# Mutations in an antibody Fv against 2-iminobutanoate/2-iminopropanoate deaminase

The target is 2-iminobutanoate/2-iminopropanoate deaminase from Eubacteriales.

Target sequence: MEFKKEKVYTPLAATPTHNVSQAIKYGNLVFVSGMVGEDENEVLKEGLEAQCEQAFINMKNVLEAAGSSLEKVLFCQIFIAKREDRAIANEVWDRFFLNMDVGPARYTVVAPTVAEPYLFEITCVAGV

Starting Fv, numbered sequentially along each chain: VH: QITLKESGPTLVKPTQTLTLTCTVSGFSVSSYVIHWIRQPPGKALEWLGVIFGNGKTGYNAAFMSRLTITKDNSKNQVVLTMNNMDPVDTATYYCARINPSTNSFHYWGQGTLVTVSS VL: DIQMTQSPSSLSASVGDRVTITCKASQDIFIHLAWYQQKPGKAPKLLIYDATKRFTGVPDRFSGSGYGTDFTFTISSLQPEDIATYFCQQGVKFPYTFGQGTKLEIK

Modelled complex:
């Protein structure tokens, strides 16, 4: 069976550059690009909590544009800039995933950011 | 068809223990998160607590010392137990299924009015 | 706890009127705001989730707006069946909290 990769786009999240898609849908899977704390007007939120919240909102909007949802997320990768920020990142995570019966698999890494002032990034794979 | 239904006593004396049962159909309590919410007559809804699919619980601190939520997966039931009832606990009690993506409640039981009086 | 304050507490309007109800959160709740309709003797019915999105089957005369702390619920053209109490709910953290409600009547 042959599937074609399909570009996913929504005006409710920042538009990527460098020919990056917000997500790619392939068969029954959706691969979401790294989401940061920029809103649809490409304004970066101030502070860790607001950046986390916006990144999750972006991911949610992109998933819904693909015919998916947060309930269908299978795997997330999270990047935080500082080890001490994990507690706030988890607090925001709970706003989106605490009430899930089966939460997604998650990989969390502390990594130097490629660009200040980005504090948080999340990517995921979901079903459709 | 998804339904939730609260059952138990409608009249309780002060100091007694209230036990309410939420019986659900159309889904399994092992797979969904159930919340308990009450509404005193003419007043705002008050969130009481939650039981997760894996059996973990969370309680409103205001009720935490006298509140227990349990479940029985084989009977598809969630049970609320509240000790030391007082007339101010008179309310309609609801069980509800949350939408985990939005933290909003789109399935509610019909509610049961519990009156606490001498 | 996050306090949810609604305004007005009661409202009387004519069929066809635009009705607006506001909800204010005591701290930032971002998009995590729902609106419910409750008729006497009945359980609440979800109308709006994520501050702005209509739940399935909800007529398009019902809408929500807002972000952060200030939220608005609107009925664009009031119908006789819209007599009810309306209230908001924050979904940011436990305990989830509800507005005290706005009782809507037809005059």

All structures and effects on binding are computed predictions, not measurements.

## Heavy I to L at position 98, light H to K at position 32

The first variant changes heavy I98, which rests against target N99, to L, and light H32 to K. That histidine hydrogen-bonds to target E53 and lies against target R95 and F96. Predicted affinity decreases sharply from the starting design, which remains the reference. The variant cannot be placed reliably on the target, so contacts offer no explanation and neither mutation can be singled out.

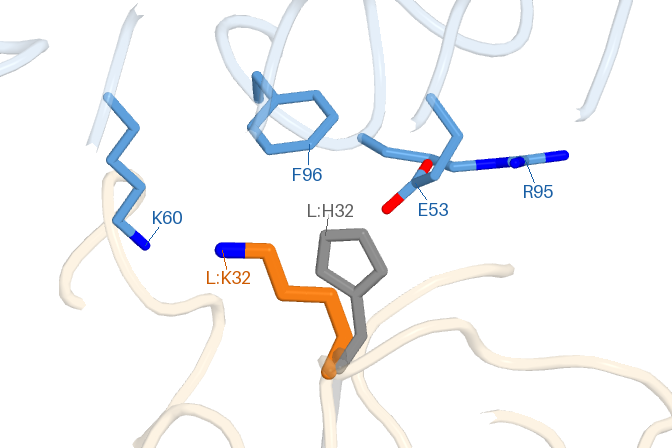
Light H to K at position 32, overlaid on the earlier pose, with the old side chain gray, the new one orange and target E53, K60, R95 and F96 blue. In every panel, a dashed line is a polar contact in that particular model; only those that persist from model to model count as bonds in the text.

## Heavy S to D at position 101

Heavy S101, whose backbone hydrogen-bonds to target K60, becomes D. The mutation is predicted to stabilize the complex, and this variant becomes the reference. Heavy D101 keeps the bond to K60 and adds a hydrogen bond to the backbone of target E71. A short carboxylate is a good acceptor for a backbone amide, which may outweigh repulsion from the acidic E71 side chain.

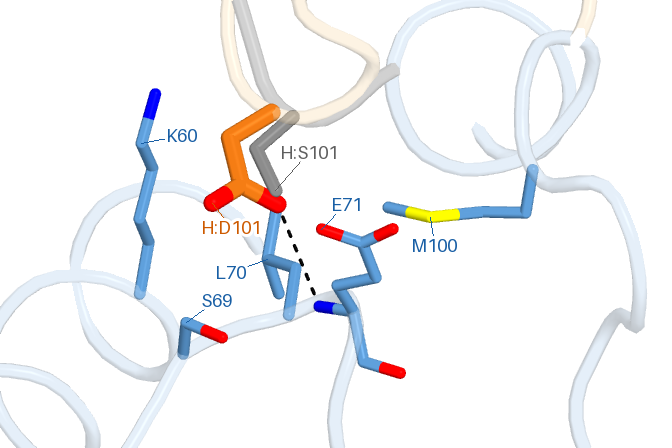
Heavy S to D at position 101, with target K60, S69, L70, E71 and M100.

## Heavy Y to K at position 32, heavy T to Y at position 102

Here K replaces heavy Y32, which grazes target D101, and Y replaces heavy T102, which grazes target K60. Predicted affinity is essentially unchanged, and the reference stays. Heavy K32 forms a salt bridge with target E71, while heavy Y102 still hardly reaches K60. The new ion pair may only repay the cost of displacing water from its charges.

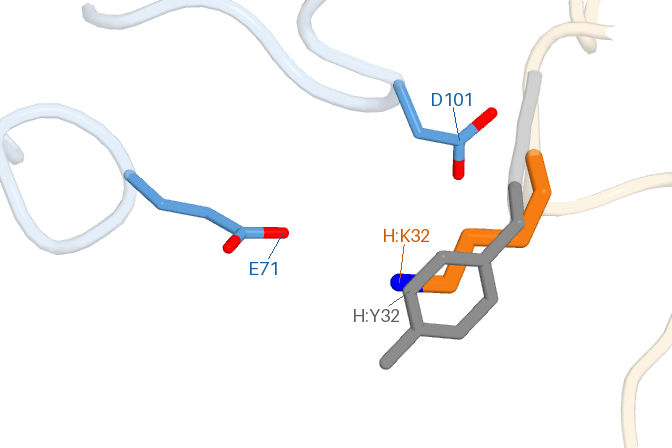
Heavy Y to K at position 32, with target E71 and D101.

## Heavy V to A at position 33, heavy G to E at position 53

Heavy V33, packed against target N99, becomes A, and heavy G53, in marginal contact with target D101, becomes E. The pair is expected to hurt badly and is dropped. Heavy A33 has no lasting contact with the target, and heavy E53 presses against the likewise negative target D101. Lost packing and charge repulsion are both plausible causes, but their shares cannot be separated.

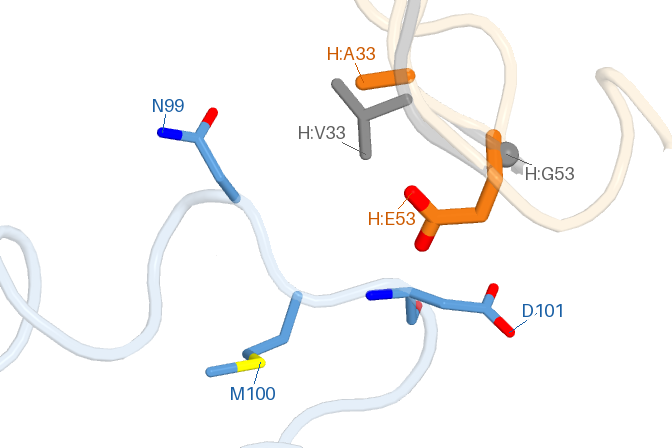
Heavy G to E at position 53 and V to A at position 33, with target N99, M100 and D101.

## Light H to L at position 32

This variant puts L in place of light H32, the partner of target E53, R95 and F96. It underperforms the reference in silico and is not kept. Light L32 still touches R95 but loses the hydrogen bond to E53 and the packing against F96. Elsewhere, the heavy G53 backbone bonds to target D101, and heavy D101 bonds to target S69 and meets target L70. These gains do not compensate, suggesting that the site favors histidine's combination of a flat ring and polar atoms.

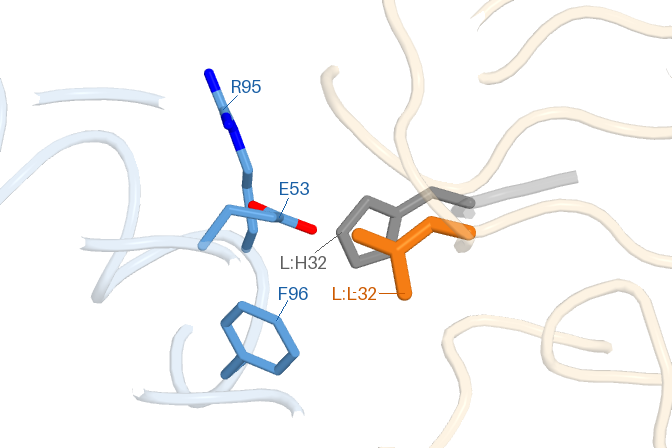
Light H to L at position 32, with target E53, R95 and F96.

## Light I to L at position 31

Light I31, which sits against target I57, is exchanged for L. The mutation is predicted to be harmless but brings no advantage, so the reference stands. Leucine makes the same contact, and this hydrophobic spot appears indifferent to where the side chain branches.

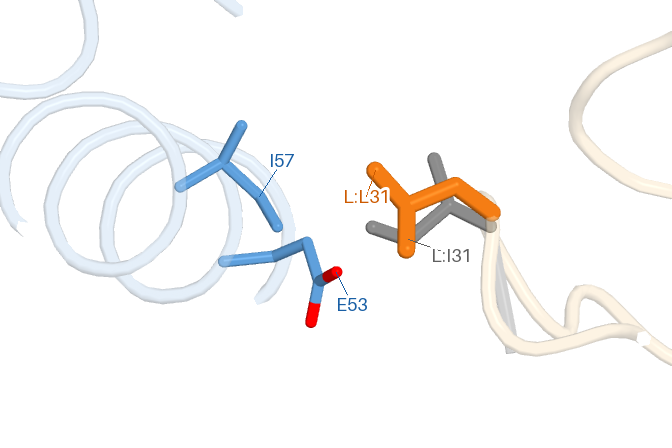
Light I to L at position 31, with target E53 and I57.

## Heavy N to F at position 103, light F to Y at position 94

Heavy N103, hydrogen-bonded to target N99 and the backbone of target R95, becomes F. Light F94, which lies against target L98, becomes Y. Together they are predicted to destabilize the complex, and neither is retained.

Heavy F103 trades its hydrogen bonds for packing against target R95 and F96, and heavy V33 loses contact with N99. Light Y94 keeps L98 and bonds to N99. Hydrogen bonds also appear from the heavy G53 and N54 backbones to target D101, and from heavy D101 to the target L70 backbone. The asparagine's bonds may be worth more than all these gains, although its mutation is not tested alone.

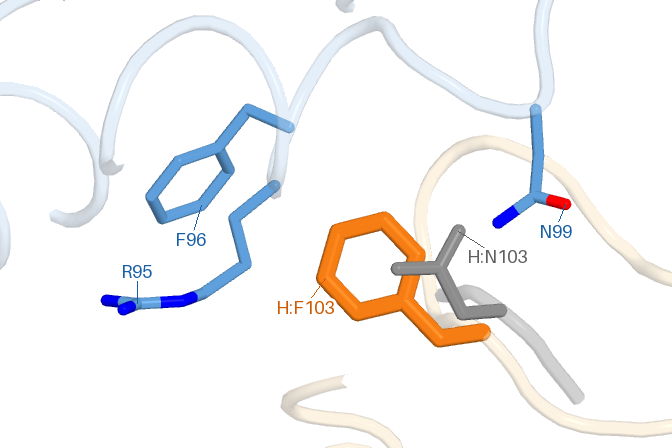
Heavy N to F at position 103, with target R95, F96 and N99.

## Heavy S to N at position 31

Heavy S31, which only brushes target D101, changes to N. This is expected neither to help nor to hurt, and the reference is kept. Asparagine makes equally faint contact, probably because the position lies at the rim of the interface.

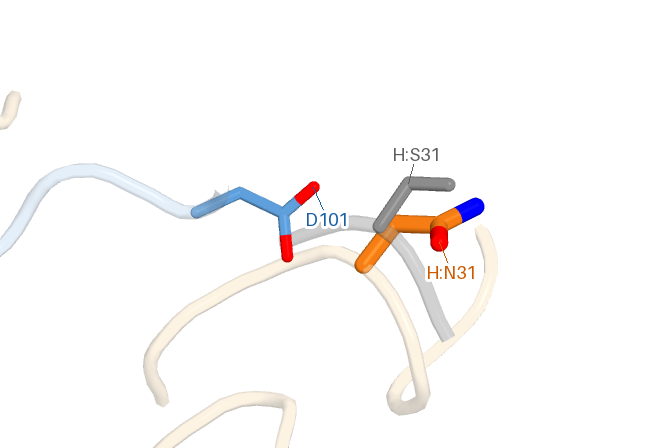
Heavy S to N at position 31, with target D101.

## Heavy D to L at position 101

L replaces heavy D101, which bonds through its backbone to target K60 and through its side chain to the backbone of target E71. The mutation is predicted to be very harmful, so aspartate stays. Heavy L101 retains the K60 bond and packs against target L70 and E71, but the binder shifts on the target. As serine and aspartate both fare better, the position seems to suit a small polar residue over a bulky hydrophobic one.

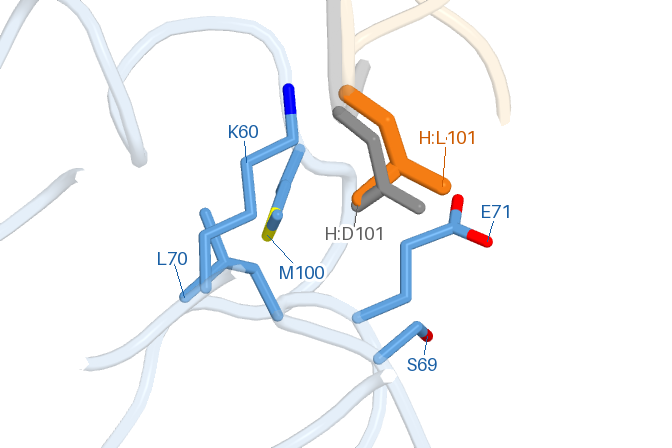
Heavy D to L at position 101, with target K60, S69, L70, E71 and M100.

## Heavy S to T at position 30, heavy I to A at position 34

Heavy S30, at the fringe of target D101, becomes T, and heavy I34, which has no persistent target contact, becomes A. The variant performs on a par with the reference in silico and is not adopted. Neither new residue engages the target any further, which likely explains the neutral result.

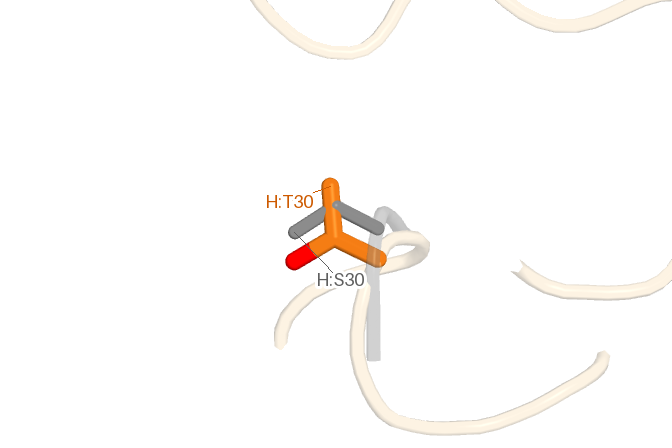
Heavy S to T at position 30, with no target residue near enough to be drawn.

## Heavy P to I at position 100, light V to Y at position 92

Heavy P100, nestled against target E71, N99 and M100, changes to I, while light V92, which touches target R95, changes to Y. A large decrease in predicted affinity follows, and the variant is discarded.

Heavy I100 keeps E71 and M100 but loses N99. Light Y92 stays against R95 and hydrogen-bonds to it and to target E49, and heavy Y32 gains packing against target D101. However, heavy V33 parts from target N99, heavy D101 from the target E71 backbone, and light F94 from target L98. Added bulk or the loss of proline's rigidity may disturb the wider fit.

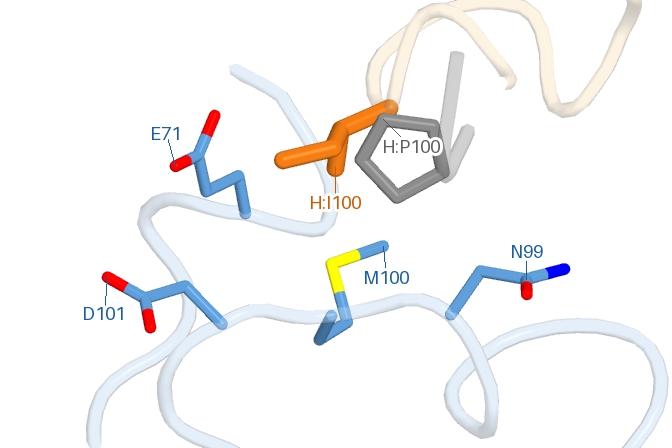
Heavy P to I at position 100, with target E71, N99, M100 and D101.

## Heavy S to T at position 31, heavy I to T at position 98

T replaces both heavy S31, which skims target D101, and heavy I98, which rests against target N99. The combination is expected to hurt and is not carried forward. Heavy T31 now packs against target D101, but heavy T98 scarcely reaches N99. Heavy P100 also loses N99, light F94 loses target L98, and heavy D101 meets target L70 while nearing the like charge of target E64. Thinner packing around N99 is a plausible cause, though neither mutation is isolated.

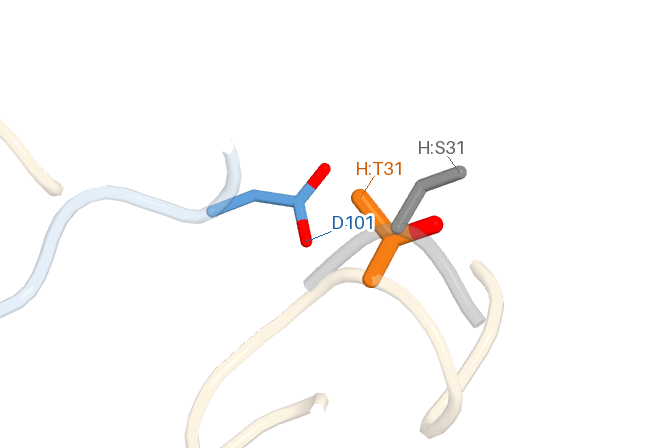
Heavy S to T at position 31, with target D101.

## Light I to T at position 31

Light I31, the neighbor of target I57, becomes T. Predicted affinity holds about level, leaving the reference in place. Light T31 only grazes target E53 and I57. The salt bridge from light K53 to target E64 disappears, as does the bond from heavy D101 to the target E71 backbone. These contacts seem dispensable here, so that bond may not fully explain the earlier benefit of aspartate.

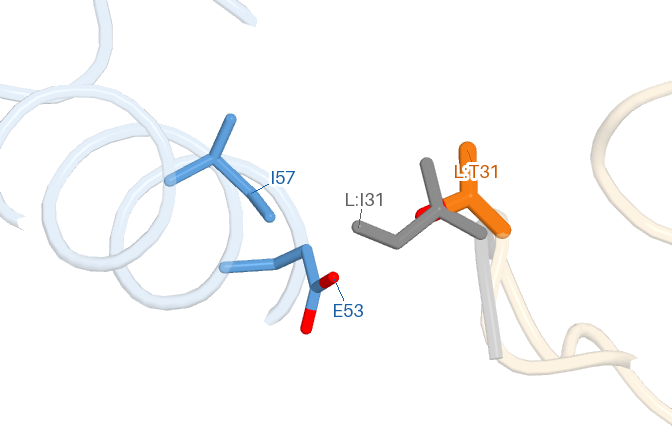
Light I to T at position 31, with target E53 and I57.

## Heavy S to K at position 31

Heavy S31, in slight contact with target D101, is mutated to K. The change is predicted to be harmless, without a gain that would replace the reference. Despite its opposite charge, lysine forms no salt bridge with target D101 and only brushes it, presumably remaining mostly in solvent.

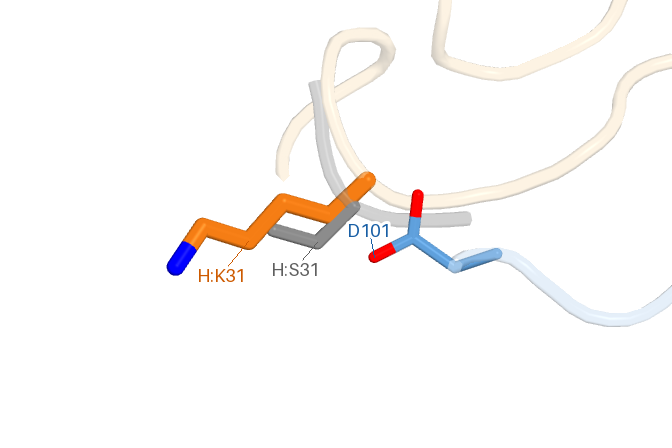
Heavy S to K at position 31, with target D101.

## Light V to A at position 92, light F to L at position 94

Light V92, which lies against target R95, becomes A, and light F94, which lies against target L98, becomes L. This variant outperforms the reference in silico and replaces it. Light A92 hydrogen-bonds through its backbone to R95, and light L94 preserves the contact with L98. Smaller side chains may let CDR-L3 settle more favorably on the target, but the gain can be assigned only to the pair.

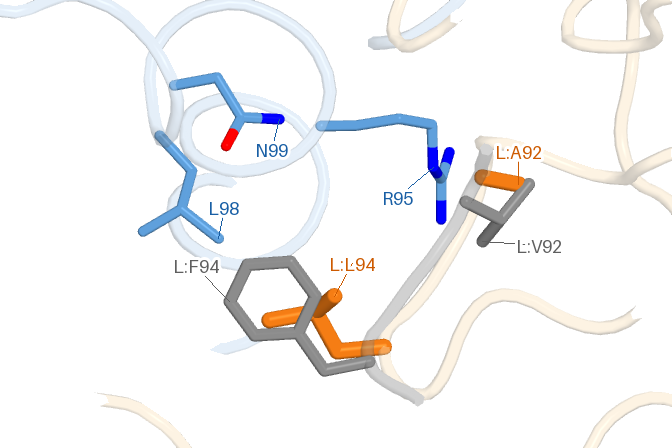
Light F to L at position 94 and V to A at position 92, with target R95, L98 and N99.

## Final design

The best design overall carries heavy S to D at position 101, light V to A at position 92 and light F to L at position 94. It far outperforms the starting design in silico, and its interface is predicted with confidence.

Final sequence: VH: QITLKESGPTLVKPTQTLTLTCTVSGFSVSSYVIHWIRQPPGKALEWLGVIFGNGKTGYNAAFMSRLTITKDNSKNQVVLTMNNMDPVDTATYYCARINPDTNSFHYWGQGTLVTVSS VL: DIQMTQSPSSLSASVGDRVTITCKASQDIFIHLAWYQQKPGKAPKLLIYDATKRFTGVPDRFSGSGYGTDFTFTISSLQPEDIATYFCQQGAKLPYTFGQGTKLEIK

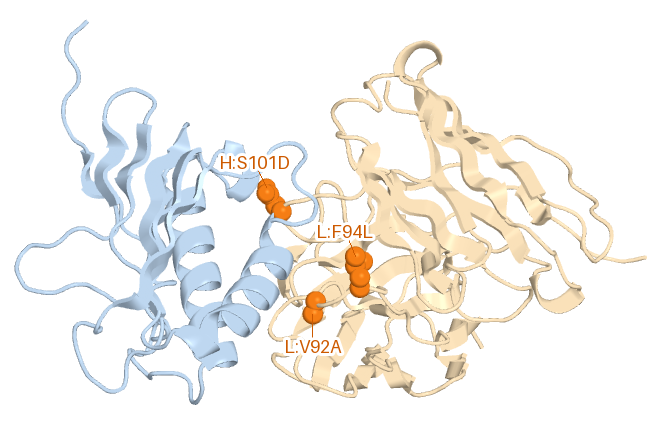
The final complex, with the target pale blue, the binder pale orange and side chains that differ from the start as orange spheres.

## What the predictions favor against this target

The predictions favor a binder that closely surrounds target N99, with packing from heavy V33, I98 and P100 and hydrogen bonds from heavy H35, heavy N103 and light Y96. Every variant seen to lose packing there underperforms in silico, although each carries two mutations. Next door, target L98 takes hydrophobic partners, heavy F52 and light L94.

Around target E53, R95 and F96, light F30 supplies aromatic packing, and histidine is favored over leucine at light position 32. Heavy position 101, beside target K60 and E71, suits a short polar side chain, with aspartate the best of those tried. At light positions 92 and 94, the compact pairing of A and L is preferred. Light D50 and K53 complement the charges of target K60 and E64, though the latter bridge appears dispensable, and position 31 of either chain tolerates varied chemistry.

The predictions argue against hydrophobic replacements for the polar residues at heavy position 101 and light position 32. With less certainty, they also disfavor phenylalanine at heavy position 103, an acid facing target D101, and added bulk at heavy position 100 together with light position 92. New contacts at the edge are not expected to make up for a disturbed fit around target N99.